The starting design was a 113-residue nanobody lying across a run of strands and neighbouring loops on a DUF1934 domain-containing protein from Apilactobacillus. All structures and binding outcomes here were computed, not measured. Residues are numbered sequentially along each chain, not by an antibody scheme.

Target: MHRSRNQQIKINLSTQIEQNSESNTFEFEVNGSIVEINDALYIRYNENNNASVPVTIKIPRNSEAIQLTRKAAGTHTKLFFNQGQVIPTKYLTPYGKIDIKVFTSHLEFKDESEKGSLSIDYIISDHHDILGRYKIRLQFAV

Starting nanobody: DVQLVESGGGLVQPGGSLRLSCAASESFFLFSQMAWYRQGPGEQRELVAVISYDGYENYADSVKGRFTISRDNAKNMVYLLMSNLRPEDTAVYYCNRRGQEPWGQGTQVTVSS

Structure prediction before any mutation:
Amino acid sequence: MHRSRNQQIKINLSTQIEQNSESNTFEFEVNGSIVEINDALYIRYNENNNASVPVTIKIPRNSEAIQLTRKAAGTHTKLFFNQGQVIPTKYLTPYGKIDIKVFTSHLEFKDESEKGSLSIDYIISDHHDILGRYKIRLQFAV
Amino acid sequence: DVQLVESGGGLVQPGGSLRLSCAASESFFLFSQMAWYRQGPGEQRELVAVISYDGYENYADSVKGRFTISRDNAKNMVYLLMSNLRPEDTAVYYCNRRGQEPWGQGTQVTVSS
């Protein structure tokens, strides 16, 4: 069930990054919000409750791509996820913008009014190589 | 090719603080997960902390709450801020990219009891 929404939530988030045959998992428990604006849900939080690392996840009601925006460590990440699709984007670094491609192998969003989850498995590549394999697992509750 | 320079080690009293620095070339640093390791006398090299290119941090249990890893991607620098140091933190500290060689010379940290 979907309705106009503006709620404070508790978020448990896990990001797994695999590079060079090494896997590392990064976990956070943070406070954030879920807000409906027009026909999309927005999940907003600061990682580790650190105001210097704001994250916004836009989840459109339609079949448009889910968008993640994150700023940290001199980078600006803007990624687009749609199940089974390769979506090119720019990754901002201190040395300029780098062309990358994001392939989403698994995408699932569940919203049950008082709780929900978002799961995203994706691969970032450039023109030549896979740069990393990523898994996002986000659980939220009112 | 790869240039890794660790610095900032020294002799410090228990409870003290030190900030280690690591410099790497641009090609080594880009998109890398970077880490600090340490090796005490007669011991194996162990992972202390890891930081992803976009700033995700993880720590060994023995240093959680006392050590902070950070990076400056514009300067190709990785840092380890060590606080509340203990004699068991005495080791040579190495900076490296996860799963990669070669290793630098390291920087010695000695916590005197």

In CDR1, F31 sat among the target's Y91, I98 and L131 and made a backbone hydrogen bond to its Q19. In CDR2, D54 formed a salt bridge with target R70, while Y56 lay against target T15, F26 and F28 and hydrogen-bonded to E47 and R70. R98 in CDR3 paired with target E22, and framework residues N73, A74 and N76 met the target's P94–Y95 loop.

The first candidate, Q33->I in CDR1, was predicted to outperform the starting design. The glutamine had touched target I17 and Q19 and hydrogen-bonded to Q19 and N24. Isoleucine lay against all three and held Q19 through its backbone, although binder V50 lost touch with N24. Beside target I17, a branched hydrocarbon probably served better than an amide. This became the baseline.

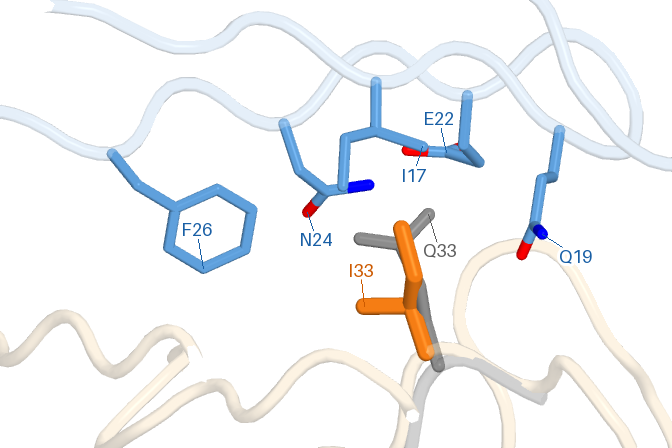
Q33->I beside target I17, Q19, E22, N24 and F26, with the old side chain gray, the new one orange and the target's residues blue. Only one of the repeated predictions is pictured each time, with dashes for its possible hydrogen bonds; the text follows the consensus of the predictions, so the two can differ.

Grafting S52->L onto the baseline greatly loosened its predicted grip. This CDR2 serine had rested against target F26, and with leucine the binder could not be placed reliably. An aromatic neighbour might seem to invite leucine, but there was probably too little room.

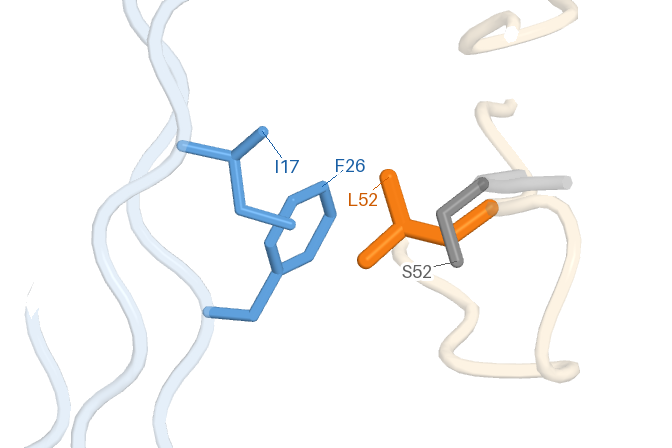
S52->L with target I17 and F26.

For predicted binding, E26->K/S52->D/R98->G/G99->Q was very harmful, and no dependable complex emerged. The swaps reversed a charge beside target Y95, put an acid against target F26, enlarged a CDR3 glycine and removed the arginine that bonded to target E22 and N24. Any of these could have contributed.

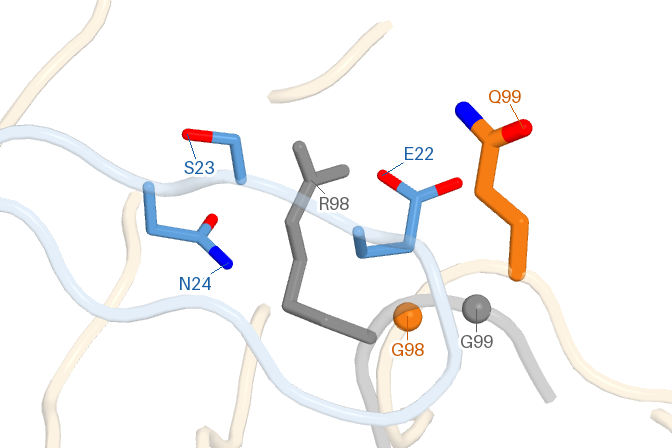
R98->G/G99->Q laid onto the earlier design's pose, with target E22, S23 and N24.

With Q100->S in CDR3, the binder was predicted to beat the baseline. The glutamine had only grazed target N20, and serine made no lasting contact. Binder D54 settled against target R70, as it had in the starting model, but the contacts did not really explain the gain. The baseline now carried Q33->I/Q100->S.

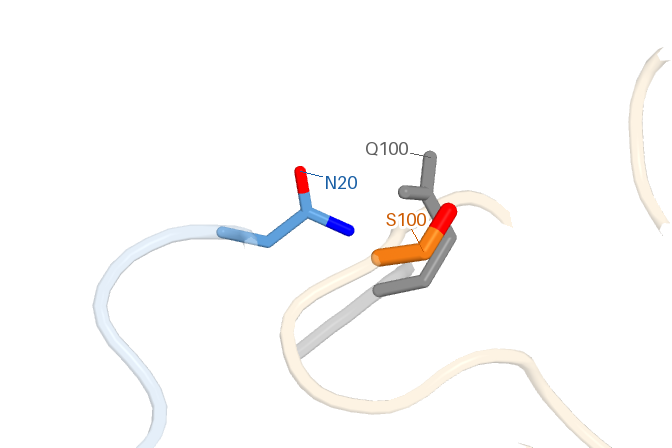
Q100->S with target N20.

Adding G99->S next door weakened the modelled grip. Glycine had only brushed target N20 and E22, whereas serine hydrogen-bonded to E22, and binder D54 gained a bond to target Y91. However, binder R98 lost its backbone bond to target N20, and binder E26 and D54 lost their packing against target Y95 and R70. The loop may have needed glycine's flexibility or small size.

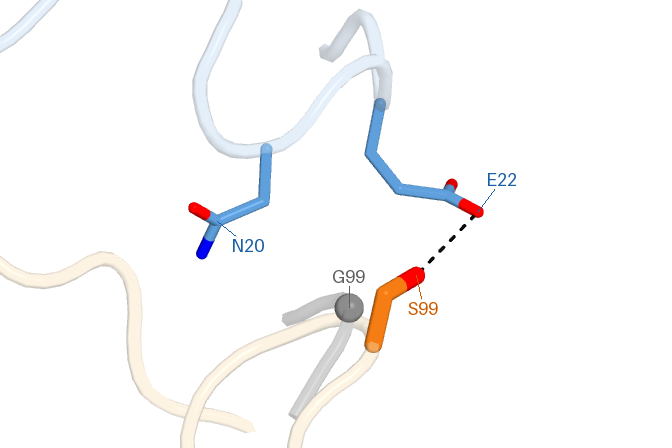
G99->S with target N20 and E22.

F31->R in CDR1 was harmful to predicted binding. Arginine kept the backbone bond to target Q19 and the contact with L131, and found a salt bridge to D126, but gave up Y91 and I98. Binder S52 and D54 also lost packing against target F26 and R70. The new charge pair apparently did not repay the lost nonpolar contact.

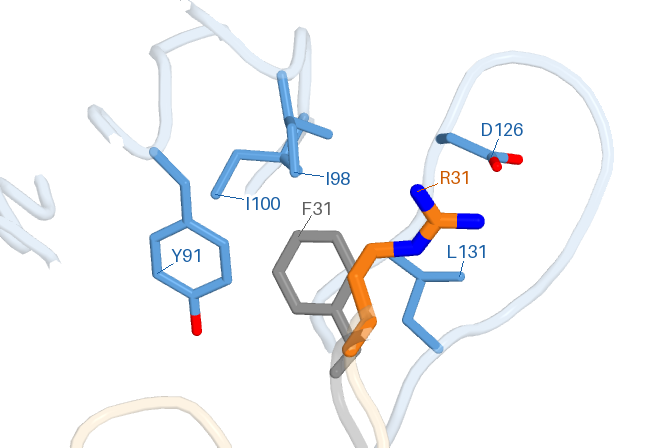
F31->R among target Y91, I98, I100, D126 and L131.

The candidate with S32->G in CDR1 was predicted to perform about like the baseline. Both residues merely skimmed target Q19, so the hydroxyl seemed to contribute little. Serine stayed.

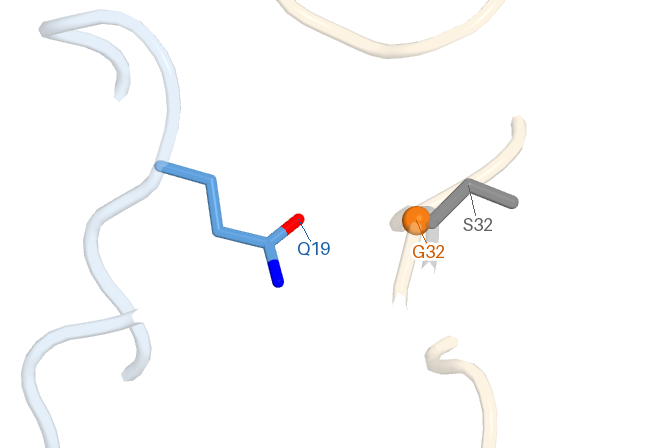
S32->G with target Q19.

Putting F31->V into the baseline sharply loosened its computed grip. Valine still bonded to target Q19 through its backbone and touched Y91 and L131, but missed I98. Binder E26 and N73 also lost their hold on the target's P94–Y95 loop. Greasiness alone seemed insufficient, perhaps because valine is short and branches close to the backbone.

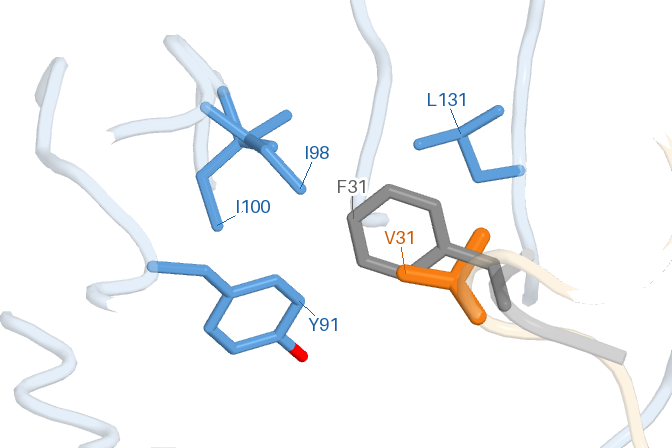
F31->V among target Y91, I98, I100 and L131.

For binding, S32->V/Y53->W/R98->N/G99->R was predicted to be very damaging. Tryptophan kept target Y91 but traded T75 and T93 for Y134. Asparagine reached the target's Q19 backbone but forfeited the E22 salt bridge and the bonds to N20 and N24. V32 and R99 made only glancing contact, and the binder's hold on target P94 and Y95 thinned. The lost salt bridge was a plausible culprit, though no swap was isolated.

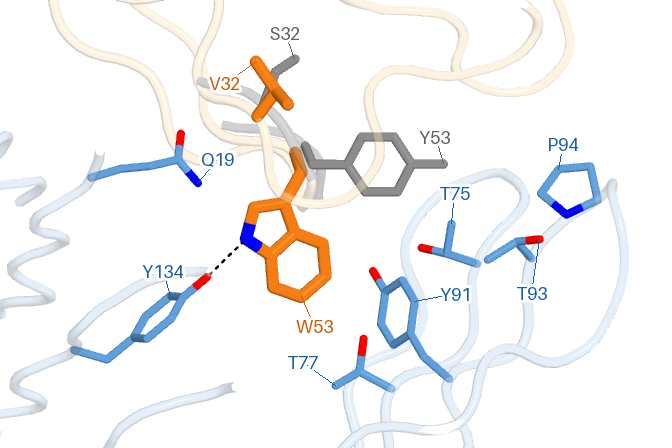
Y53->W/S32->V with target Q19, T75, T77, Y91, T93, P94 and Y134.

With E26->I in CDR1, the binder was expected to roughly match the baseline. Both side chains leaned on target Y95, suggesting that this contact did not depend on charge. Glutamate was retained.

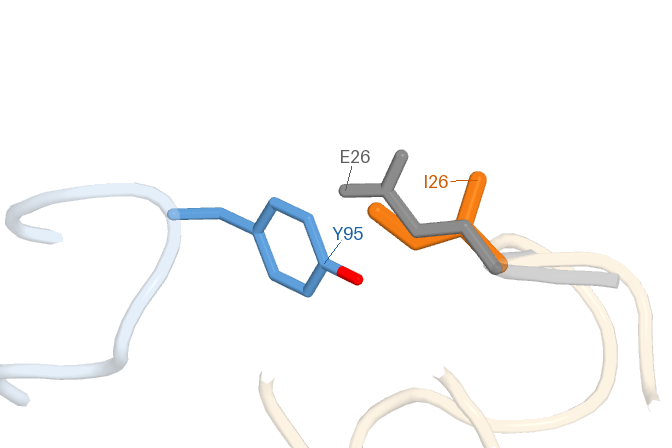
E26->I with target Y95.

Grafting S52->L again, now alongside Q100->S, greatly weakened the predicted grip. Where serine had fitted against target F26, leucine once more left the binder without a trustworthy placement, consistent with a tight space.

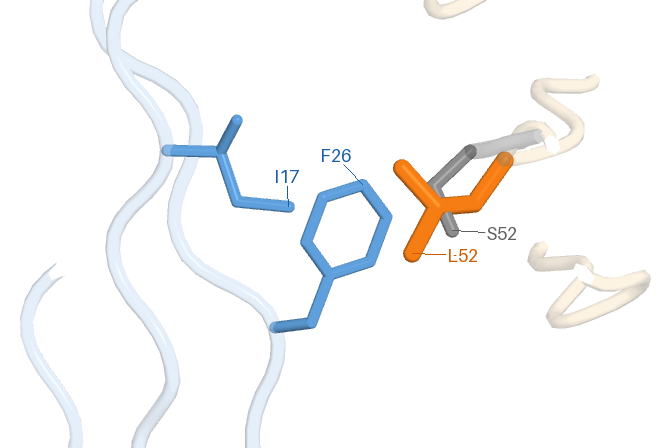
S52->L with target I17 and F26.

G99->Y was very harmful to modelled binding. The ring lay against target E22, but the backbone bonds from binder R98 to target N20 and from binder I33 to target Q19 disappeared, as did D54's packing on target R70. Both serine and tyrosine had now cost the N20 bond, suggesting that a side chain here disturbed the neighbouring backbone.

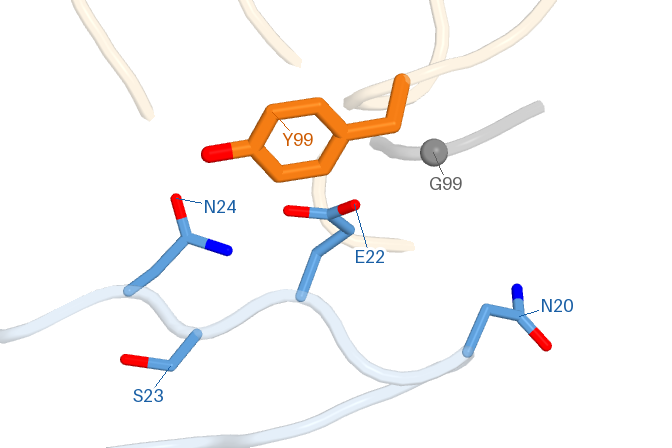
G99->Y with target N20, E22, S23 and N24.

The candidate F31->R/Y53->D/D54->W/Y56->F was predicted to fall far short of the baseline, and had no well-defined binding position. It removed two rings that met target Y91, the acid paired with target R70, and the hydroxyl suited to bonding with target E47 and R70. F31->R had already scored poorly alone, but the other swaps' shares could not be separated.

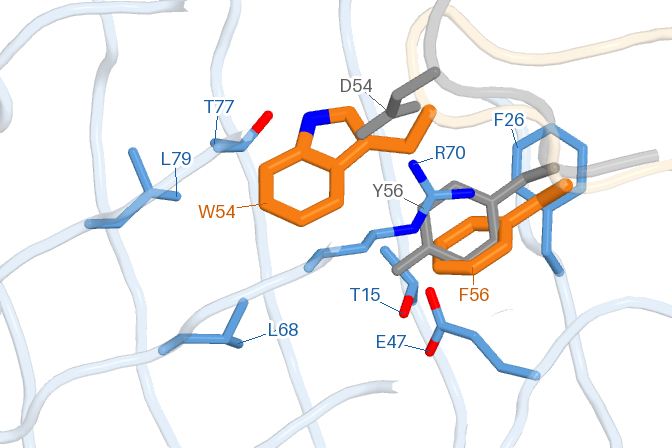
Y56->F/D54->W with target T15, F26, E47, L68, R70, T77 and L79.

Introducing F28->I/F31->L/Y53->F/G55->E tightened the predicted grip. Leucine kept target Y91 and the backbone bond to Q19 while releasing I98 and L131, so neither those contacts nor a ring at position 31 was indispensable. F53 kept target Y91 and T93 and exchanged T75 for Y95. Binder I28 and E55 made no persistent contact. Elsewhere, binder I33 shifted its packing from target Q19 to F26, D54 gained a hydrogen bond to target Y91, and N73 lost one to target A73. Nonpolar side chains may have fitted better around the target's tyrosines, but no single swap could be credited. All four entered the baseline.

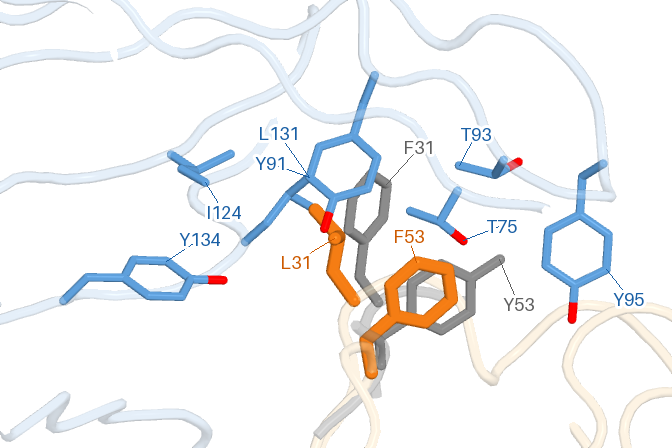
F31->L/Y53->F among target T75, Y91, T93, Y95, I124, L131 and Y134.

For computed binding, S32->P/Y56->K/R97->G/G99->F was severely detrimental, leaving no credible arrangement of the complex. Lysine replaced a broadly engaged ring with a positive charge near target R70. The other positions had only grazed target Q19, N20 and E22, but proline and glycine alter backbone freedom, and position 99 had already resisted substitution. The cause could not be narrowed further.

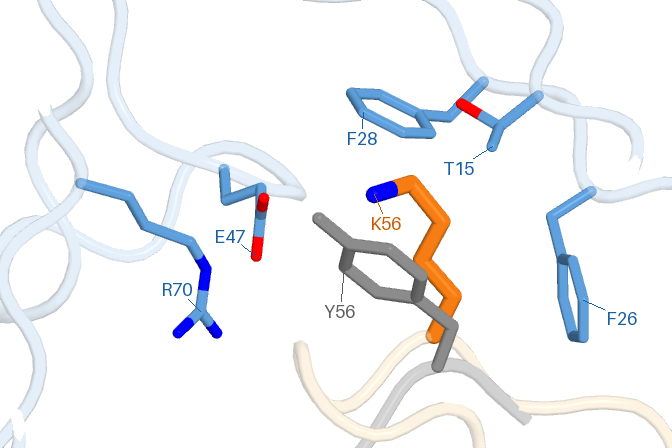
Y56->K with target T15, F26, F28, E47 and R70.

The best design overall carried F28->I/F31->L/Q33->I/Y53->F/G55->E/Q100->S. It had a confidently modelled interface and was predicted to bind far better than the start.

Final nanobody: DVQLVESGGGLVQPGGSLRLSCAASESIFLLSIMAWYRQGPGEQRELVAVISFDEYENYADSVKGRFTISRDNAKNMVYLLMSNLRPEDTAVYYCNRRGSEPWGQGTQVTVSS

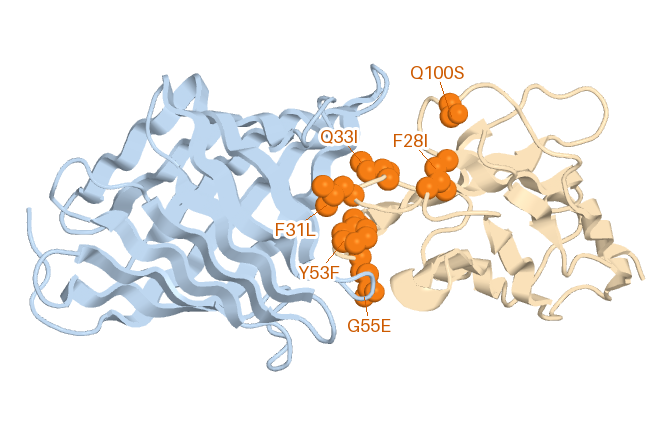
The whole final complex, with the target pale blue, the binder pale orange and the side chains that differ from the start as orange spheres.

For this target, the predictions favored nonpolar packing flanked by polar anchors. On the binder, that meant isoleucine at 33 against target I17, N24 and F26, leucine or phenylalanine at 31 against target Y91, and an aromatic ring at 53, phenylalanine in the best design. That design also kept binder D54 paired with target R70, Y56 spanning target F26, F28 and E47, R98 paired with target E22, and N73 and N76 on the target's P94–Y95 loop. D54, Y56 and R98 were changed only in combinations, and the two asparagines never, so their importance was inferred largely from contacts.

The models also preferred serine at binder positions 52 and 100 and glycine at 99, while tolerating isoleucine at 26 and glycine at 32. They argued against bulk at 52, arginine or valine at 31, and any of the side chains tried at 99, even those that added a contact.